# Fitting a nanobody to the helix and strand edge of an OmpA-like domain

This site asks a binder to cover hydrophobic side chains while satisfying the polar groups among them. The target, a bacterial OmpA-like domain-containing protein, presents a helix beside a strand edge, with leucines and valines lying close to glutamates, a glutamine, a histidine and exposed backbone. Burying such polar groups is costly unless the binder replaces the hydrogen bonds they make with water. All structures and binding effects described here are computed, not measured.

Target sequence: MYVNFDTDQTTIRPESEPTVAEVVTLLRQHPQLRLGVEGHTDNTGSPAHNRQLSQGRAQAVVAKLTQAGIATERLRAAGFGSDKPLVANDTEPHKAQNRRVELVKL

Starting nanobody: QVQLQESGGGLVQAGGSLRLSCAASGTISRFFSEGWYRQAPGKERELVAGIDDDGSTTYADSVKSRFTISRDNAKNTVYLQMNSLKPEDTAVYYCAAIQLERRLHLYWGQGTQVTVSS

This is the structural model for those sequences.
Amino acid sequence: MYVNFDTDQTTIRPESEPTVAEVVTLLRQHPQLRLGVEGHTDNTGSPAHNRQLSQGRAQAVVAKLTQAGIATERLRAAGFGSDKPLVANDTEPHKAQNRRVELVKL
Amino acid sequence: QVQLQESGGGLVQAGGSLRLSCAASGTISRFFSEGWYRQAPGKERELVAGIDDDGSTTYADSVKSRFTISRDNAKNTVYLQMNSLKPEDTAVYYCAAIQLERRLHLYWGQGTQVTVSS
């Protein structure tokens, strides 16, 4: 499951809003569920910049969830920079897929 | 690898009933959660009904007591029974499914139109 971003941005793209809404629904229906929110970048930029950017993306998703009433202690944000590409960073469409947040069960 | 296909939409008069189906295909394990969403023109997509893997259900206030979600695990199919339909129920209805082992995977169907005429 992916929430996507434009290059160098932490703003969630509008087409990901239904996905965020579904995650809110899931967390409300399962009060014991905790999720890791994992941010990622494409391979442009320095490793330090990408780690900070990916952390910001994860935090942006966490902010959306907490604004909808999800308790902060149920969520853990982490940034992985460009270290875990979903697909090769060889085309702009592929780079766009790597600019993402993933959700994992804690 | 998982595909969801909705069916059963159409045109119906106010007060009538429809039953939507969402059949899952592909590489399927049991879903953690499944549900129905709807989106009317110019509005945001909203939850209508959800069912989790233990059978617990959730409904939007606007459809409570009129709509019923159910699941047939043998057919990998989720249903939405819609009774006492109103013009404001007019929307494209989407099914969604969540797999949650370690990583959360969310799947959407392509949608089916429901139109309720007065």

Numbering is sequential along each chain, with no antibody scheme applied. In the starting model, the binder's CDR3 runs along target residues E102 to K105, while CDR1, CDR2 and part of the framework meet the target helix and the loop after it, from E22 to H30. Each variant is made from the running best, initially this starting design, and is compared with it.

## F32W and T58Q

Once F32W and T58Q are made, the binder is predicted to grip the target more loosely than the running best does. In CDR1, F32 rests against target L26 and H30, and in CDR2, T58 lies against target Q29. Both replacements add bulk and may crowd the end of the helix, but the variant cannot be placed reliably, and neither change is isolated. The starting design stays.

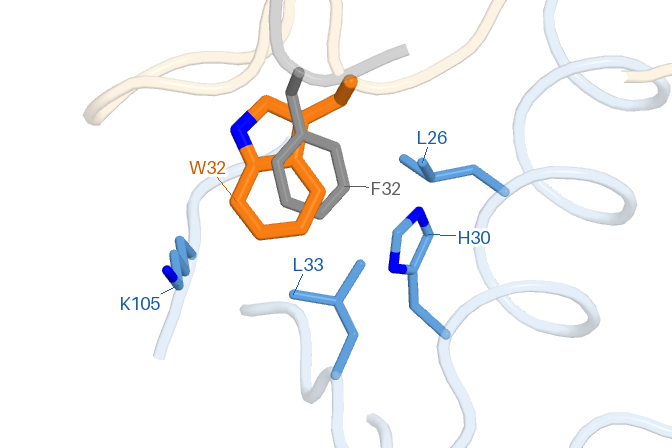
F32W beside target L26, H30, L33 and K105, with the old side chain gray, the new one orange and target residues blue. The close-ups each come from a single predicted structure, whose polar contacts are dashed; the discussion ignores those that don't recur across predictions.

## D52L and R102L

As a result of D52L and R102L, predicted affinity decreases sharply. Beforehand, D52 in CDR2 contacts target H30, and R102 in CDR3 pairs its backbone with that of target K105. Leucine could in principle keep that backbone bond, and with no dependable model of the new complex, the contacts leave the loss unexplained. Neither replacement is kept.

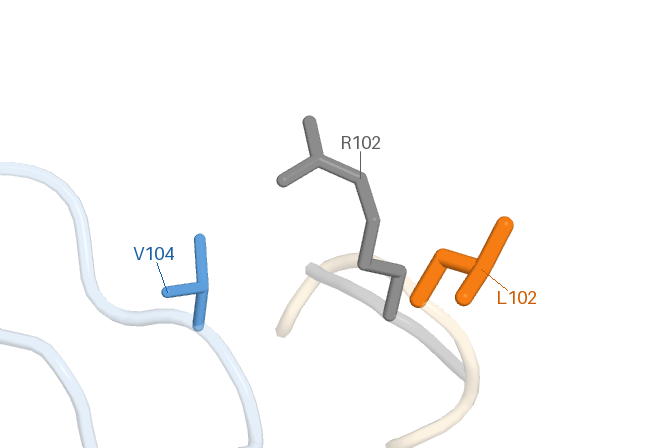
R102L near target V104, with the variant laid onto the earlier design's pose.

## R103N

When it comes to R103N, modelled binding gets worse. Binder R103 in CDR3 lies across target E102 and V104 and forms a salt bridge with the glutamate. Asparagine has neither the charge nor the reach of arginine, which is a likely cause, although the variant's binding geometry is uncertain. Arginine stays.

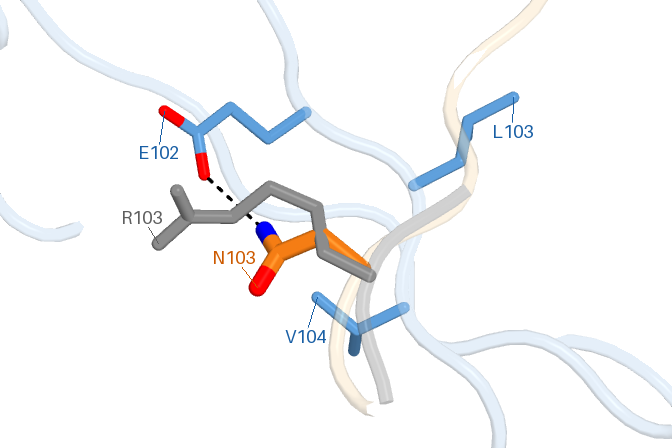
R103N beside target E102, L103 and V104.

## F32N and R103F

Engineered into the running best, F32N and R103F greatly loosen predicted binding. The first takes away the aromatic ring against target L26 and H30, and the second removes the charge that pairs with target E102. No trustworthy arrangement emerges, so damage at both places is only an inference. The pair is discarded.

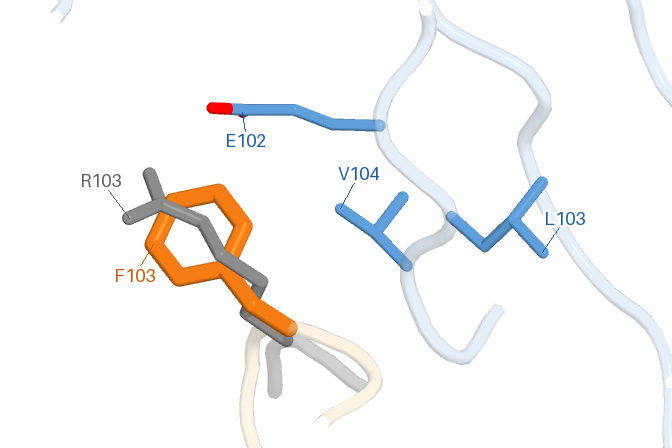
R103F beside target E102, L103 and V104.

## R103L and L104A

Once R103L and L104A are made, the binder is expected to hold the target far more loosely. Binder L104 in CDR3 touches target M1 and L103 and hydrogen-bonds to their backbones through its own. Alanine strips away most of that side chain, while leucine at binder position 103 cannot form the salt bridge to target E102. Either loss could unsettle CDR3, but the new contacts are unresolved, and the starting design remains the running best.

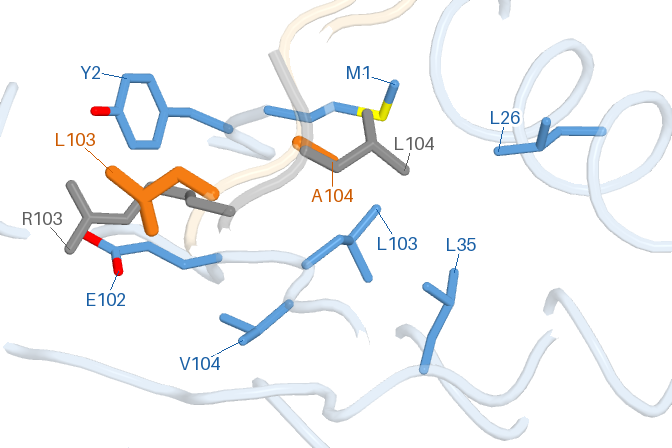
L104A and R103L among target M1, L26, L35 and E102 to V104.

## L104Y

As a result of L104Y, predicted affinity increases greatly. Where leucine touches target M1 and L103, tyrosine reaches V23 and L26 on the target helix and hydrogen-bonds to E22. It keeps both the packing and the backbone bond with target L103. The likely advantage is that one side chain now joins strand to helix, covering hydrophobic surface with its ring and offering a hydroxyl to the glutamate.

The gain comes despite losses: position 104 leaves target M1, binder Y37 gives up its hydrogen bond to target E22, and binder I98 loses touch with target L26. L104Y is carried forward as the running best.

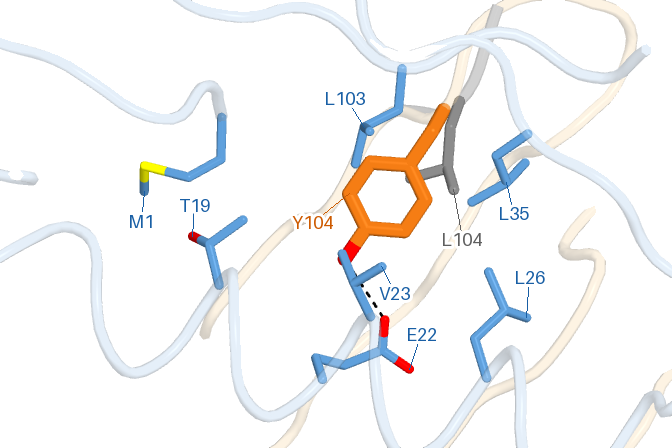
L104Y among target M1, T19, E22, V23, L26, L35 and L103.

## F32H and R102Y

With F32H and R102Y, computed binding gets much worse. Histidine puts a smaller, more polar ring where F32 meets target L26 and H30, which may weaken a hydrophobic contact. Tyrosine replaces an arginine that bonds to target K105 through its backbone. The variant has no reliable placement, and this comparison alone cannot divide the blame. Both replacements are set aside.

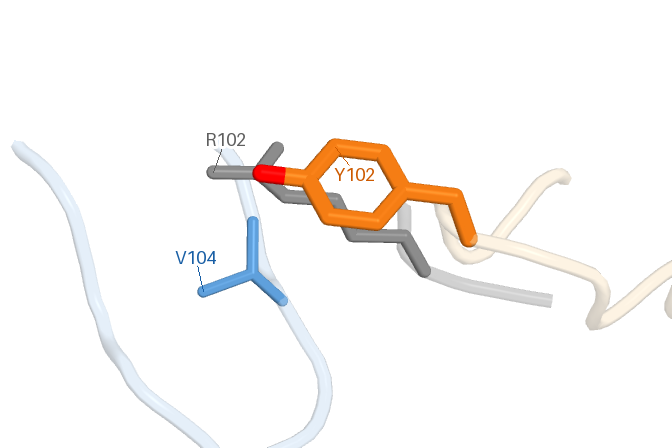
R102Y near target V104, with the variant superimposed on the earlier design's pose.

## I98L and L106M

Engineered into the running best, I98L and L106M markedly loosen predicted binding. In CDR3, I98 leans on target E22, while L106 fits against target M1, T19 and E22 and makes a backbone hydrogen bond with M1. Both replacements preserve hydrophobic character, yet the complex is no longer well defined. This suggests that exact shape matters at one or both positions, and the original residues stay.

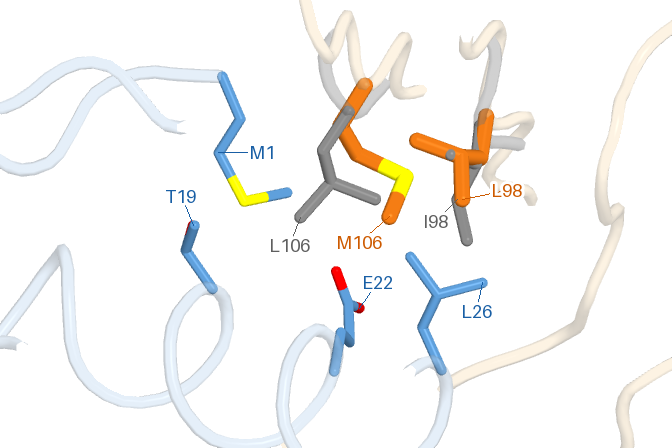
L106M and I98L beside target M1, T19, E22 and L26.

## F32Y and D52L

Once F32Y and D52L are made, the binder is predicted to grip far more loosely than the running best. Y32 keeps the contacts with target L26 and H30 and adds a hydrogen bond to H30. L52 touches the same histidine but loses the hydrogen bond that D52 makes to it in the running best, and binder I98 regains target L26.

These contacts do not account for so large a loss. Burying a new hydroxyl or putting leucine beside a polar patch might carry a cost. Neither change is kept.

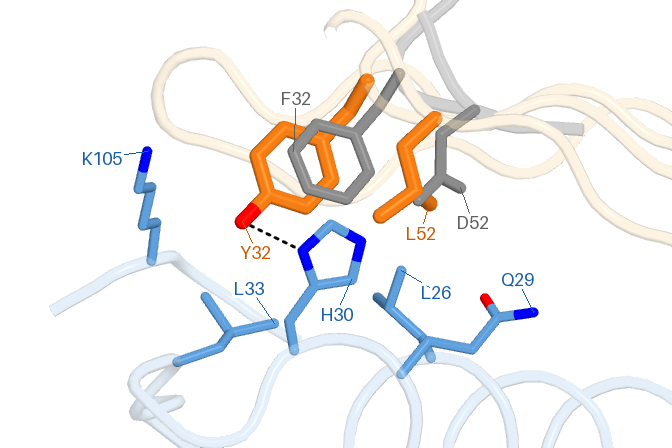
F32Y and D52L around target L26, Q29, H30, L33 and K105.

## L106Y

As a result of L106Y, computed affinity falls steeply. Leucine sits against target M1, T19 and E22 with its backbone bonded to M1, whereas the tyrosine variant finds no convincing fit. A long, rigid ring is plausibly too much for the space between the target's N-terminus and its helix. Leucine stays.

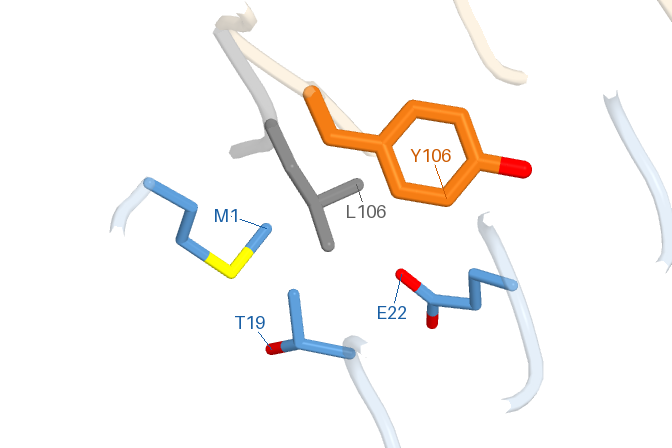
L106Y beside target M1, T19 and E22.

## L100F and R103N

When it comes to L100F and R103N, predicted binding gets much worse. In CDR3, L100 contacts target L33 and K105. Phenylalanine keeps these, extends to target L26, L35 and V104, and adds a backbone hydrogen bond to K105. Meanwhile binder R103, which here forms salt bridges with target E38 and E102 and touches V104, gives way to an asparagine that only hydrogen-bonds to E102.

Elsewhere, the hydrogen bond to target E22 passes from binder Y104 to Y37, and binder L47 leaves target T25. The wider hydrophobic contact apparently fails to offset the lost charge pairing, or the ring itself shifts the interface. The running best is unchanged.

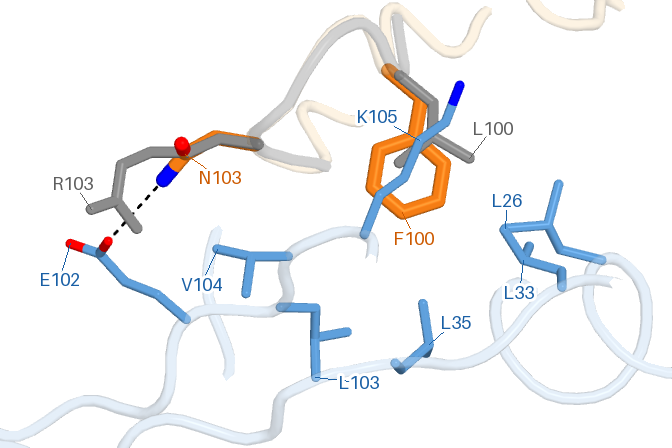
L100F and R103N among target L26, L33, L35 and E102 to K105.

## S33N and D52A

Engineered into the running best, S33N and D52A tighten predicted binding. S33 in CDR1 has no steady contact, but asparagine reaches target L26 and hydrogen-bonds to Q29 and H30. In CDR2, alanine gives up the aspartate's bond to target H30 and only grazes Q29 and H30. Framework Y37 also gains a hydrogen bond to target T25.

An amide can both donate and accept hydrogen bonds, so N33 seems well suited to take over this polar patch, though the two replacements are not tested apart. Both are carried forward alongside L104Y.

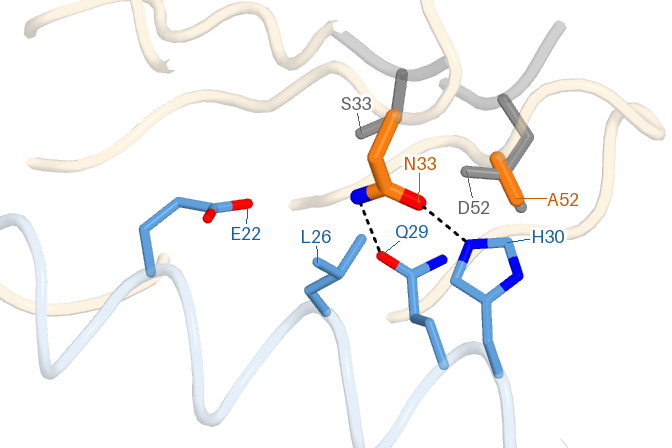
S33N and D52A beside target E22, L26, Q29 and H30.

## A52T and R102Y

Once A52T and R102Y are made, the binder is expected to grip more tightly than the running best. Threonine settles against target Q29 and H30, which alanine hardly reaches. Y102 does what R102 does in the running best, lying against target V104 and pairing its backbone with K105.

Better filling at position 52 is the visible change, but the aromatic ring may contribute too. Its presence here hints that the earlier loss with F32H and R102Y owes more to the histidine, although the backgrounds differ. Both replacements join the running best.

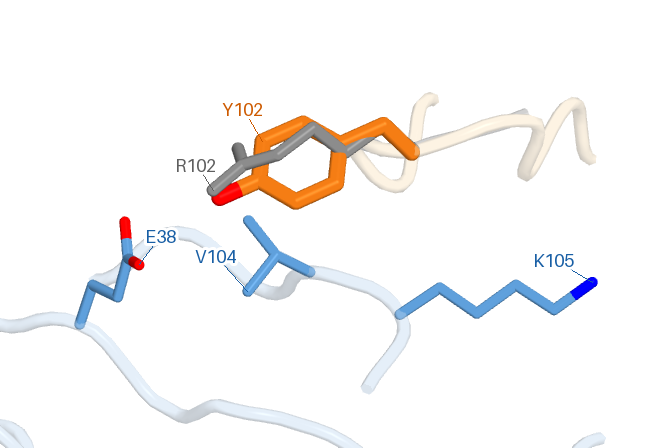
R102Y beside target E38, V104 and K105.

## E101K

As a result of E101K, predicted affinity holds about level. This CDR3 position only brushes target K105, whether it carries glutamate or lysine. Reversing a charge near a lysine might seem consequential, but the side chain probably lies mostly in water, where charges are screened. The running best keeps E101.

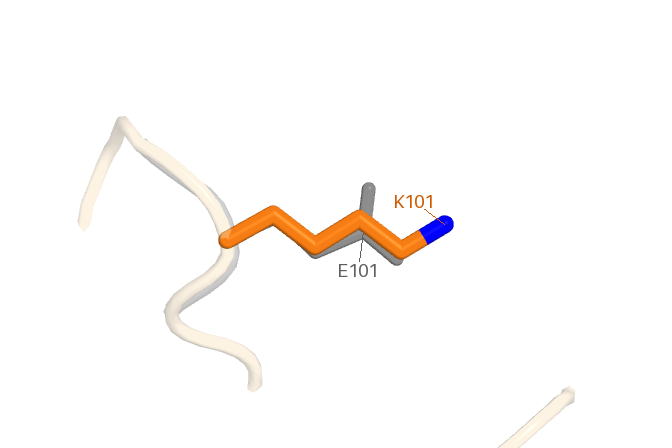
E101K, with no target residue close enough to be drawn.

## N33M and L100I

With N33M and L100I, modelled binding gets far worse. Methionine cannot reproduce the amide's hydrogen bonds to target Q29 and H30, and isoleucine moves the branch point of the side chain that meets target L33 and K105. Lost polar pairing is a reasonable suspect, but the changes come together and the bound geometry is undetermined. Neither is adopted.

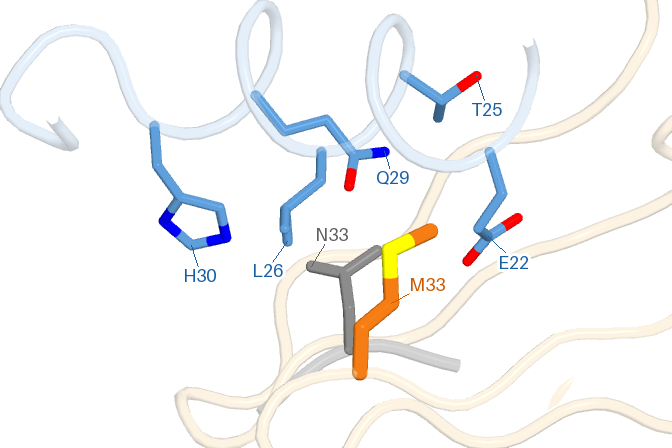
N33M beside target E22, T25, L26, Q29 and H30.

## R103K

Engineered into the running best, R103K roughly preserves predicted binding. Lysine loses arginine's close packing against target E102 but retains the salt bridge. Set beside the loss with R103N alone, this suggests that a positive charge on a long side chain is the main requirement. With no clear gain, arginine stays.

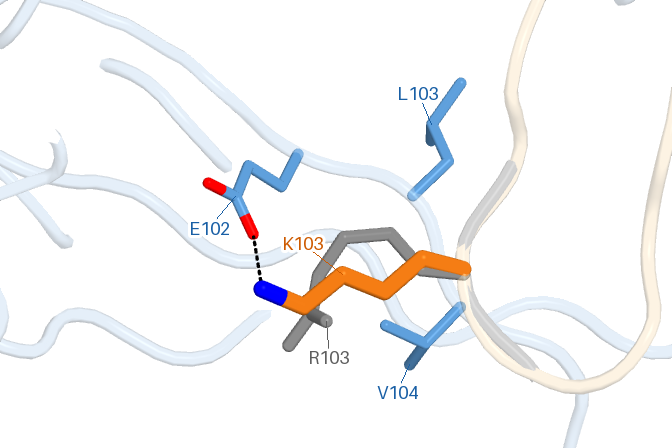
R103K beside target E102, L103 and V104.

## I98K and L106I

Once I98K and L106I are made, the binder's predicted grip is far looser. I98 lies against target E22, and L106 against target M1, T19 and E22. Lysine might appear a natural partner for the glutamate, but no credible complex supports such a pairing. A buried charge, or branching closer to the backbone at position 106, could be responsible. Both replacements are dropped.

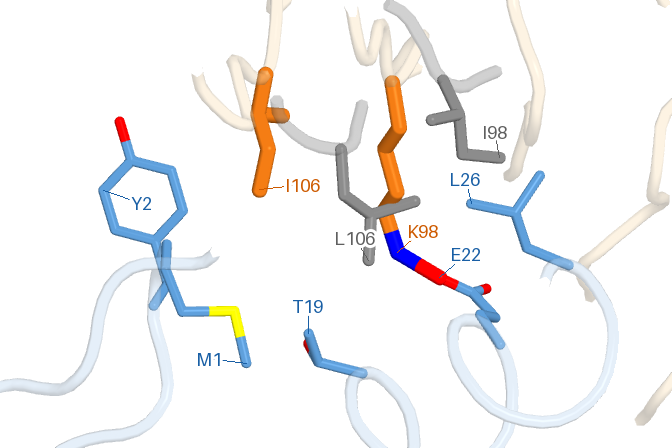
L106I and I98K beside target M1, Y2, T19, E22 and L26.

## N33Q

As a result of N33Q, computed affinity decreases sharply. Glutamine still hydrogen-bonds to target Q29 and H30 but loses asparagine's contact with L26. Binder T52 and T58 both come away from target Q29, and binder Y37 switches its hydrogen bond from target T25 to E22. The extra methylene appears to keep the amide bonded at the expense of the surrounding fit. Asparagine stays.

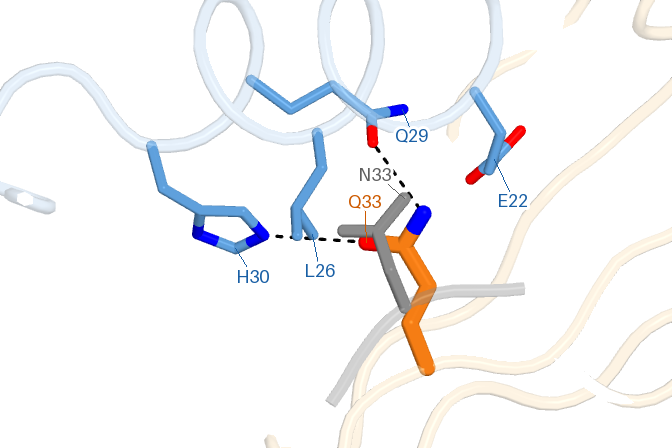
N33Q beside target E22, L26, Q29 and H30.

## The design with S33N, D52T, R102Y and L104Y

The best design overall carries S33N, D52T (by way of alanine), R102Y and L104Y. It is predicted to bind far better than the starting nanobody, and its interface is modelled with confidence.

Final sequence: QVQLQESGGGLVQAGGSLRLSCAASGTISRFFNEGWYRQAPGKERELVAGITDDGSTTYADSVKSRFTISRDNAKNTVYLQMNSLKPEDTAVYYCAAIQLEYRYHLYWGQGTQVTVSS

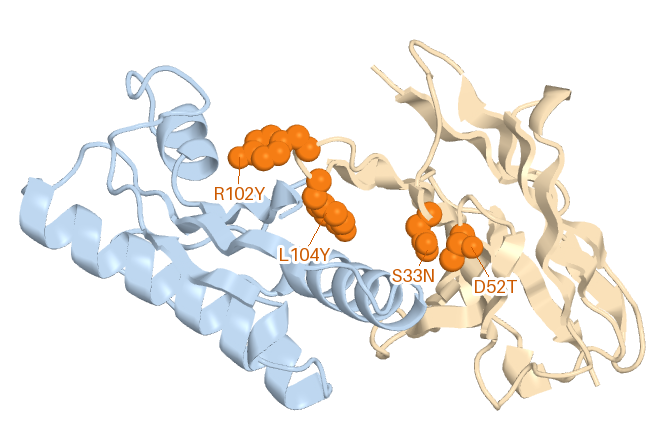
The whole final complex, with the target pale blue, the binder pale orange and side chains that differ from the start as orange spheres.

## What this target wants from a binder

The predictions favor a CDR3 that pairs its backbone with target L103 and K105 and reaches across to the helix. The clearest gain comes from tyrosine at binder position 104, covering target V23, L26 and L103 while hydrogen-bonding to E22. Binder position 103 does best with a long cation, arginine or lysine, facing target E102. Binder position 102 accommodates tyrosine, and 101 tolerates either charge.

Around target L26, Q29 and H30, the favored binder combination is phenylalanine at 32, the short amide of asparagine at 33 and a compact threonine at 52. Binder I98, L100 and L106 supply aliphatic packing, while framework Y37, R45, L47 and W108 line the target helix and remain untested.

The predictions argue most directly against removing the charge at binder position 103, lengthening the amide at 33 or placing tyrosine at 106. Replacements at 32, 98 and 100, and leucine at 52, also fare poorly, but only ever in pairs, so those warnings are less certain. Across this site, modelled binding seems to depend on side-chain length and shape as well as chemical class, and neither a conservative replacement nor an added contact can be assumed safe.